# Design review: a nanobody against a bacterial sugar ABC transporter permease

The target was a bacterial sugar ABC transporter permease, possibly just one domain of it.

Target sequence: MANTSNVKLTIAFTDLDWDDEERETEAQRLLAEMFELDEVENVYRPLDPHPPEGNKALGGFLVGLLTAEVSAGNAKKLCGFLGDRLSGKSIELEVEANGRKLKVKANSREELAAAVEAAQKFVTG

The starting design was a 126-residue nanobody (VHH) that the prediction could not place on the target with confidence.

Starting sequence: QVQLQESGGGLVAAGGSLRLSCAASGNISGIYLMGWYRQAPGKERELVASISKGGRTVYADSVKGRFTISRDNAKNTVYLAMASLKPEDTAVYYCAATDLSGLVGSIKSPEAWQYWGQGTQVTVSS

Backbone model:
Amino acid sequence: MANTSNVKLTIAFTDLDWDDEERETEAQRLLAEMFELDEVENVYRPLDPHPPEGNKALGGFLVGLLTAEVSAGNAKKLCGFLGDRLSGKSIELEVEANGRKLKVKANSREELAAAVEAAQKFVTG
Amino acid sequence: QVQLQESGGGLVAAGGSLRLSCAASGNISGIYLMGWYRQAPGKERELVASISKGGRTVYADSVKGRFTISRDNAKNTVYLAMASLKPEDTAVYYCAATDLSGLVGSIKSPEAWQYWGQGTQVTVSS
Repeated sequence: MANTSNVKLTIAFTDLDWDDEERETEAQRLLAEMFELDEVENVYRPLDPHPPEGNKALGGFLVGLLTAEVSAGNAKKLCGFLGDRLSGKSIELEVEANGRKLKVKANSREELAAAVEAAQKFVTG
Repeated sequence: QVQLQESGGGLVAAGGSLRLSCAASGNISGIYLMGWYRQAPGKERELVASISKGGRTVYADSVKGRFTISRDNAKNTVYLAMASLKPEDTAVYYCAATDLSGLVGSIKSPEAWQYWGQGTQVTVSS
């Protein structure tokens, strides 16, 4: 079992020009990349707590979102990776650590660099 | 469309070793993740080990340091080398596989895996 010192990062693609299929495609690409990182203990598409009714084979999940679970020691490095990988995309990062949450948005390269730096400081504080 | 065939199970004394194999056939080009589950009598299936297309491995805590998963892409085969076997390792071992579209929720959940083998028995005598 992970203890209370683990960090959760949730990444959302927020580009207004994308539809749900484009968001999910990019989420799957990032999922595979993060799944290969030694720093990441777990990564997955979070399930929708209120899934839409229908005849789809899959249960509901939140489109265009990823959640990663990392140790506190690796969380700063993961934020750096995300800053490099997600440069130029509109994203929202939510960082949960020590029972506290930080949510930051980035719509430009400069905003993403600032958001990554804030998240890295948050994890170490 | 994807078929998984396990082999290598059997009876072994405590402290011994076994190597399980799982050969994948069919439409395998999309397979991203392969792994091994086990199920002891009266218990739920549990993830033992997994290996991604990129080579990243994950192990259950109970087998770390004793089991090694590996993958031969040329043969489309995944292996589980089991050493220092204990009676509590006794179970049916199942090979499983999935593509990226199946990675919803944790890989520890059996529902994340699209394809399953029929299982091979491993029995560790004390």

Every structure and outcome here came from a prediction model, and none from the bench. Residues are numbered sequentially along each chain, without an antibody numbering scheme. All mutations were in the binder, and each trial was built on and compared with the best design so far, the incumbent.

## The CDR1 and CDR3 loops

Trial 1 combined Y32→F in CDR1 with G105→K in CDR3, and the predicted result was an improvement. The binder now had a definite pose, with F32 resting on A32 and F35 of a target helix and K105 grazing target Y44. A phenyl ring suits that nonpolar patch, but either mutation could have driven the gain. Both were carried forward.

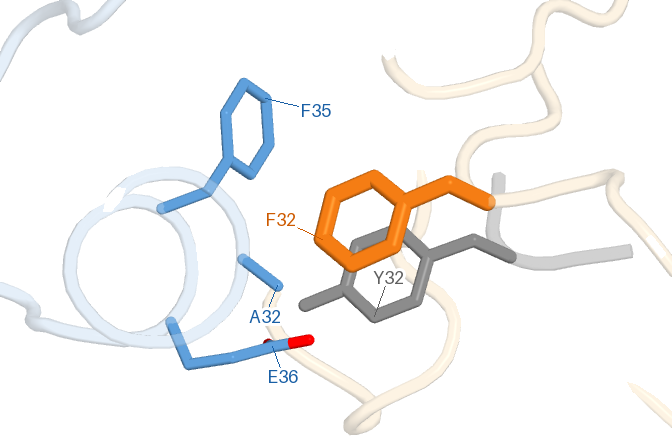
Y32→F beside target A32, F35 and E36, with the old side chain in gray, the new one in orange and target residues in blue. These views use one predicted model apiece and draw its polar contacts as dashes; the description keeps to bonds found in a majority of the models.

## The target helix and the loop after it

In trial 2, the binder carrying S52→L in CDR2 and L103→H in CDR3 was computed to bind less well than the incumbent. Its pose became uncertain. S52 had sat against target F35 and hydrogen-bonded to E36, a bond leucine cannot make. L103 had packed against target L31 and F35 while pairing its backbone with that of R45. A polar histidine probably fits that greasy spot poorly, though the two effects could not be separated.

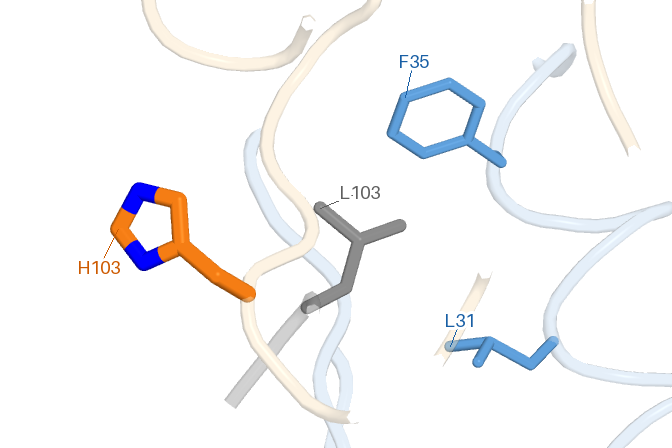
L103→H with target L31 and F35.

Trial 3 tried S52→L with R56→D, both in CDR2, and predicted binding dropped sharply. No reliable pose remained. R56 had hydrogen-bonded to the target backbone at F35, L37 and V40, lain against E36 and formed a salt bridge with D38. Aspartate would bring negative charge to this acidic stretch without arginine's reach or hydrogen-bond donors. That is a plausible cause, although the serine's bond was removed too.

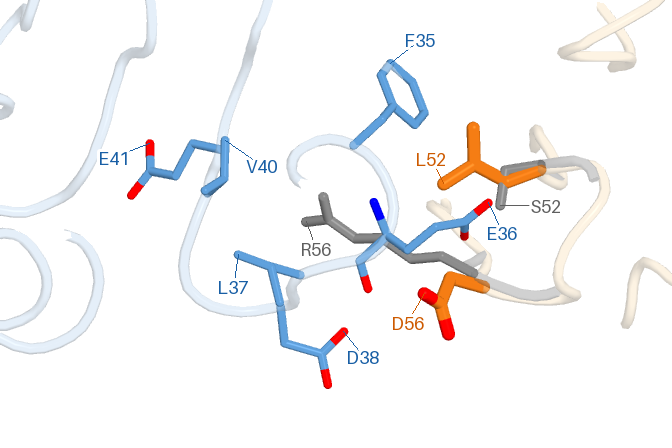
R56→D and S52→L, laid onto the earlier design's pose, with target F35, E36, L37, D38, V40 and E41.

Trial 4 put R56→N and the CDR3 mutation L100→F on the binder, and predicted affinity decreased. The model again could not settle on a placement. Asparagine avoids charge repulsion, but it is short and cannot form the salt bridge to target D38. L100 had fitted against target L31 and A32, where a rigid ring may be too bulky. Either could account for the loss.

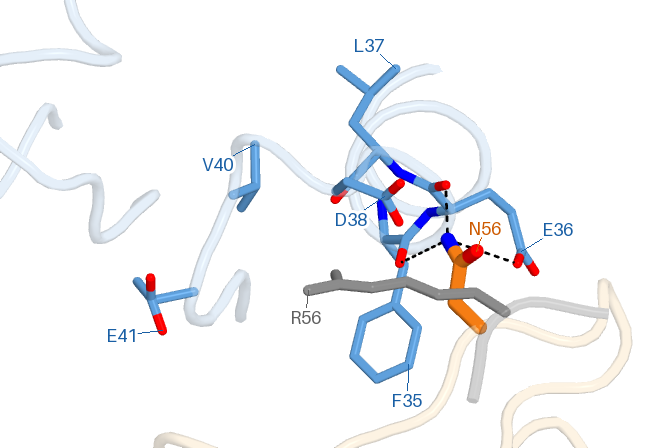
R56→N with target F35, E36, L37, D38, V40 and E41.

Predicted binding improved in trial 5, which paired L100→I with V104→P in CDR3. I100 kept the contacts with target L31 and A32 and added Q28. P104 gave up valine's packing on target L47 and only brushed Y44, while binder I107 left target F35. Binder K105 now lay against Y44 and hydrogen-bonded through its backbone to N42, although it also approached the like-charged target K8. Isoleucine may fit the helix better, and proline may have stiffened the loop usefully. The pair entered the incumbent.

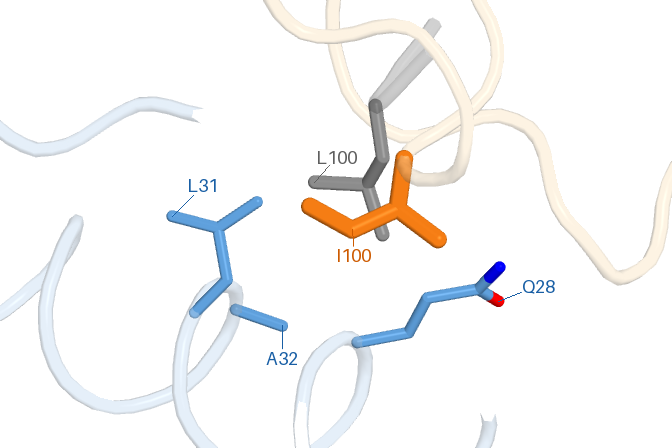
L100→I with target Q28, L31 and A32.

Trial 6 combined G54→N in CDR2 with I100→V, and the prediction was a major setback. The binder no longer docked with confidence. The backbone of G54 had hydrogen-bonded to target E36, and glycine allows turn geometries that most residues find costly. Valine, one carbon smaller than isoleucine, may not span target Q28, L31 and A32. Neither mutation was tested alone.

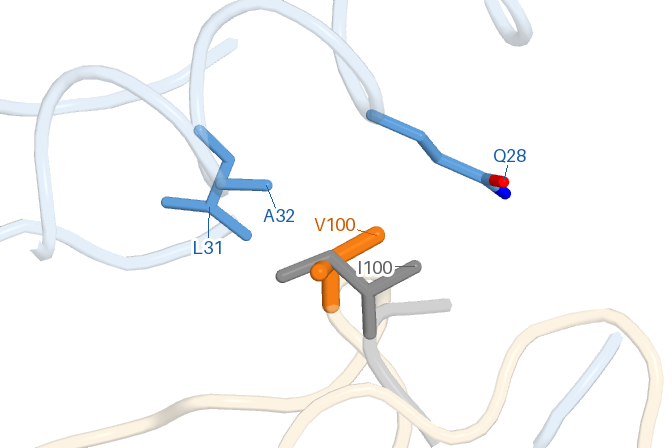
I100→V with target Q28, L31 and A32.

Computationally, the trial 7 binder, carrying F32→Y and the CDR2 mutation G55→Q, bound less favorably than the incumbent. Y32 still packed on target A32 and F35, and it added hydrogen bonds to the A32 backbone and to E36. Q55, like the glycine before it, made only glancing contact with E36. The contacts did not explain the decline. Burying a hydroxyl or replacing a turn glycine may have cost more than the new bonds returned.

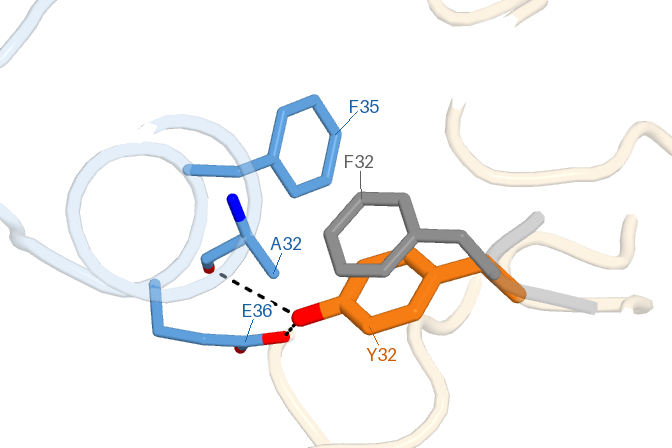
F32→Y with target A32, F35 and E36.

## CDR3 along the target's loops and strands

Trial 8 tried G102→R alone, and modelled binding rose strongly. Glycine had hardly reached target F61, whereas arginine packed against it and hydrogen-bonded to the backbone of target A57. Its long side chain can lie along an aromatic ring while its tip donates hydrogen bonds, which probably suited this loop. The gain belonged to this one mutation, and R102 was kept.

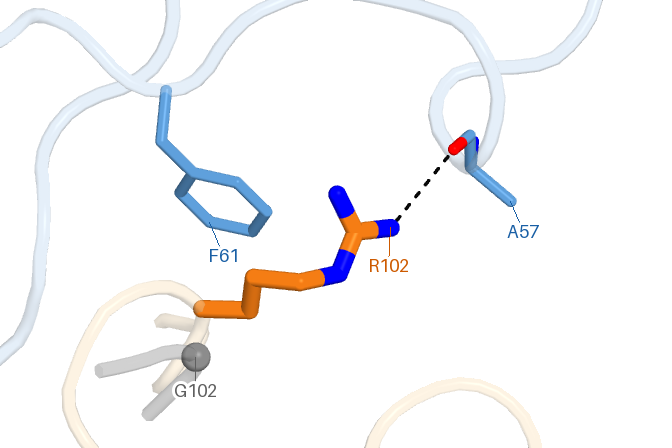
G102→R with target A57 and F61.

With L103→F and K105→R in trial 9, predicted affinity fell far below the incumbent's. The pose was no longer well defined. Phenylalanine may have crowded the space that L103 filled beside target L31 and F35, disturbing the backbone pairing with R45. K105 had by then a salt bridge to target E69, alongside its contacts with N42 and Y44. Arginine kept the charge, but its broader tip may have fitted poorly near target K8. The loss could not be assigned to either.

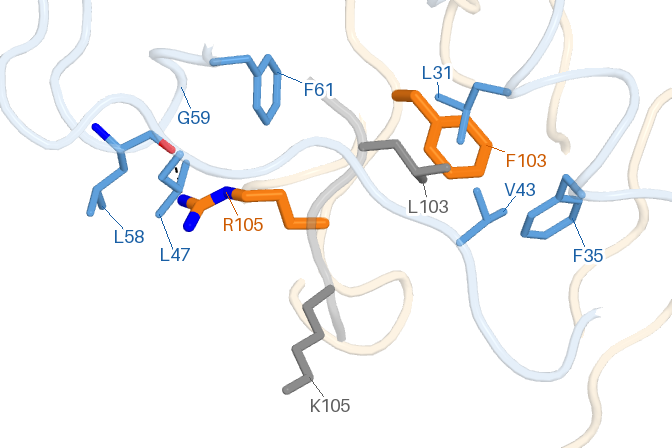
L103→F and K105→R with nearby target residues, including L31, F35, V43, L47 and F61.

In trial 10, predicted binding was severely impaired by G55→S with R102→G. G102 merely skimmed target R45 and F61, so the packing on F61 and the bond to A57 were gone. S55 stayed in marginal contact with target E36, and binder R56 lost its backbone hydrogen bond to that residue. Given trial 8, removing the arginine probably explained much of the drop, leaving the effect of S55 unclear.

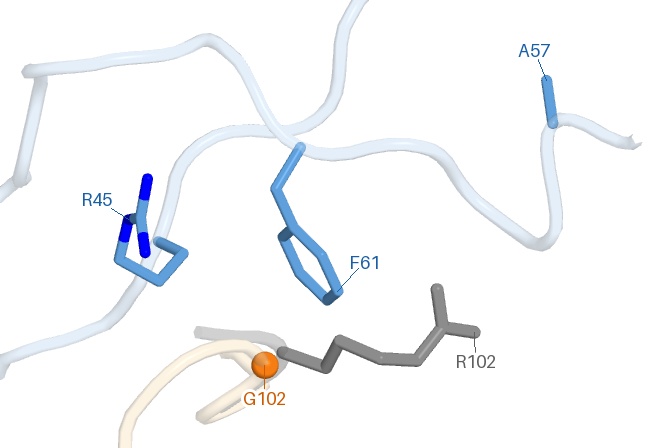
R102→G with target R45, A57 and F61.

Trial 11 paired R102→L with P104→A, and the computed result was a setback. L102 still packed on target F61 but could not bond to A57. P104 had also been resting on F61 in the incumbent, and alanine kept that contact. Binder R56 lost its backbone bond to target E36 and regained a bond to the V40 backbone. Packing on F61 was apparently not sufficient, and the missing polar tip or a looser loop may have been responsible.

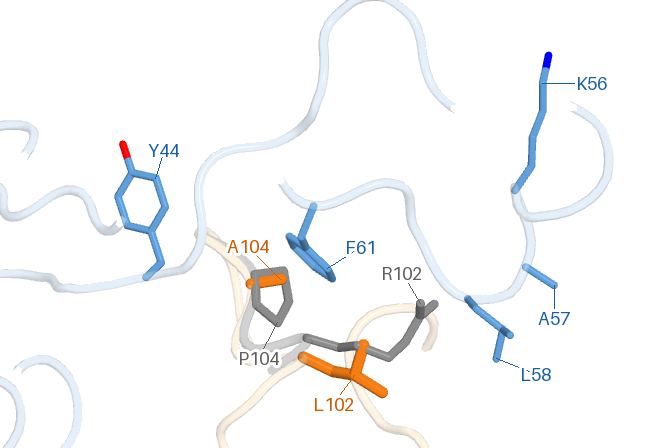
R102→L and P104→A with target Y44, K56, A57, L58 and F61.

## CDR1 and the flanks of CDR2 and CDR3

In trial 12, the binder carrying only F32→R was computed to bind far less favorably than the incumbent. The model lost confidence in the pose. F32 had covered target A32 and F35, and arginine presumably placed a charge where that patch needed a nonpolar ring. Having the acidic target E36 nearby did not rescue it.

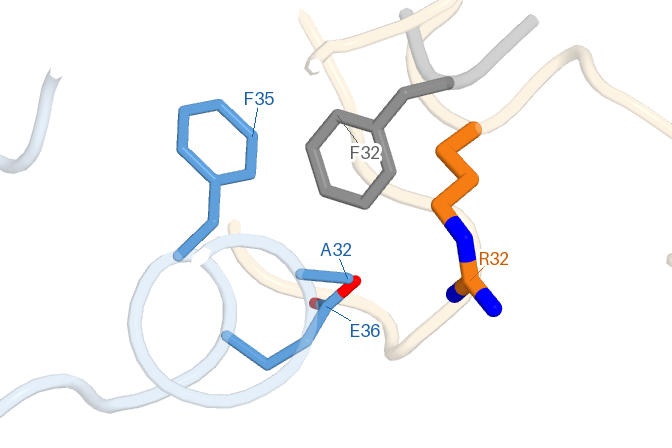
F32→R with target A32, F35 and E36.

Trial 13 tried K108→R in CDR3, and binding held about steady in the model. Neither side chain touched the target consistently, and the charge was conserved. Binder R56 again lost its backbone bond to target E36, which suggests that this bond alone mattered little. The incumbent kept K108.

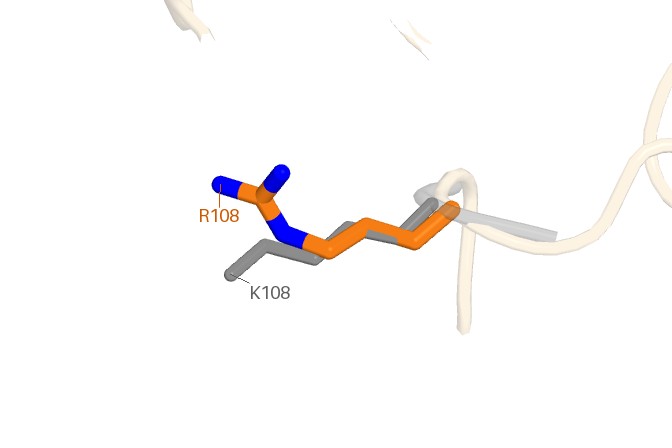
K108→R, with no target residue close enough to be drawn.

Trial 14 placed V58→N in CDR2 and T98→I in CDR3, and predicted affinity increased. Neither binder position made lasting contact with the target, before or after. The one new contact was binder L103 packing on target Y44. The mutations may have shifted how the loops were supported, but the contacts gave no direct explanation and did not show which mattered. Both were carried forward.

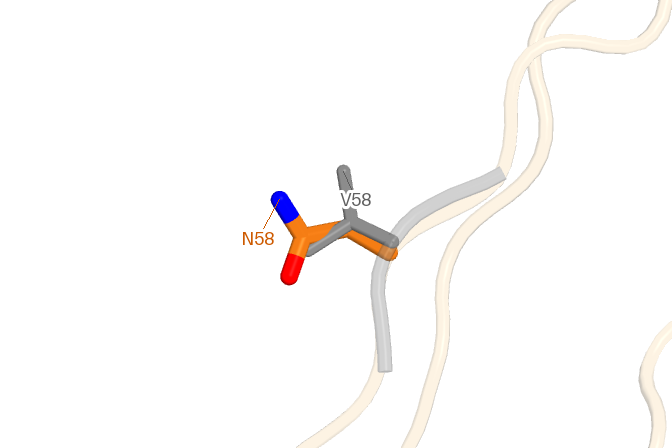
V58→N, with no target residue near enough to be shown.

Trial 15 applied F32→R to the updated incumbent, and predicted binding was heavily impaired. As in trial 12, replacing the ring that lay on target A32 and F35 left no dependable pose. The mutations at binder positions 58 and 98 had not made a charge acceptable there.

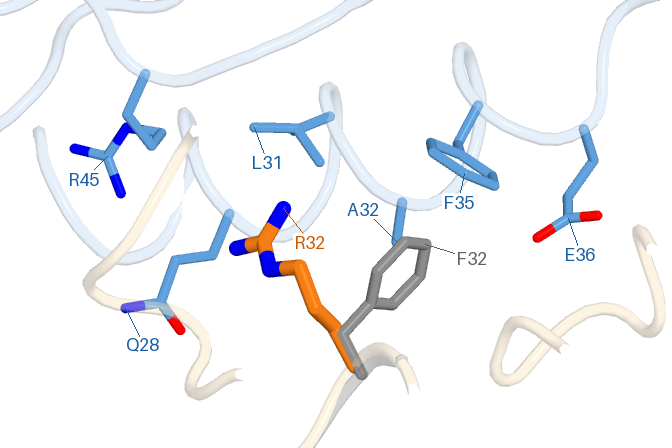
F32→R, laid onto the earlier design's pose, with target Q28, L31, A32, F35, E36 and R45.

## The resulting interface

The best design came from trial 14 and carried Y32→F, V58→N, T98→I, L100→I, G102→R, V104→P and G105→K. It was predicted to bind far better than the start, with a confidently modelled interface.

Final sequence: QVQLQESGGGLVAAGGSLRLSCAASGNISGIFLMGWYRQAPGKERELVASISKGGRTNYADSVKGRFTISRDNAKNTVYLAMASLKPEDTAVYYCAAIDISRLPKSIKSPEAWQYWGQGTQVTVSS

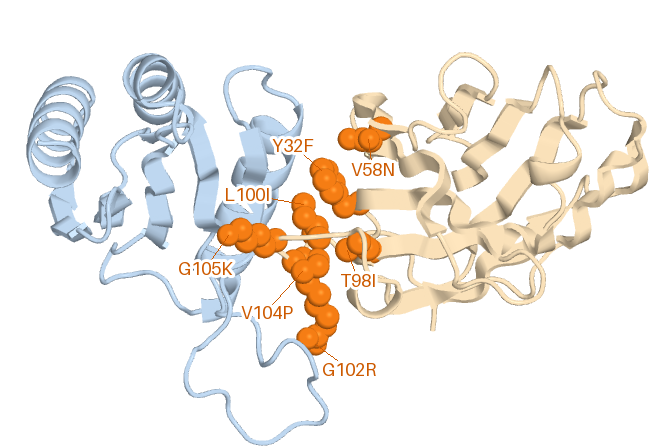
The whole final complex, with the target in pale blue, the binder in pale orange and side chains that differ from the start as orange spheres.

## What this target wants

The predictions favored nonpolar cover for the target helix around L31, A32 and F35, supplied by binder F32, L33, I100 and L103. At the helix's acidic end, they favored a small polar S52 and the backbone of G54 bonding to target E36, with the long, positive R56 reaching D38 and the L37 backbone.

On the neighboring surface, they favored binder R102 and P104 against target F61. Arginine at 102 was the clearest single gain, although its bond to target A57 was absent from the final model. Binder L103 paired with the backbone of target R45, and K105 linked target N42, Y44 and E69.

The predictions argued most directly against arginine at binder position 32 and glycine at 102. More tentatively, because these mutations came in pairs, they disfavored leucine at 52, replacing the glycines at 54 and 55, short side chains at 56, phenylalanine or valine at 100, and rings at 103.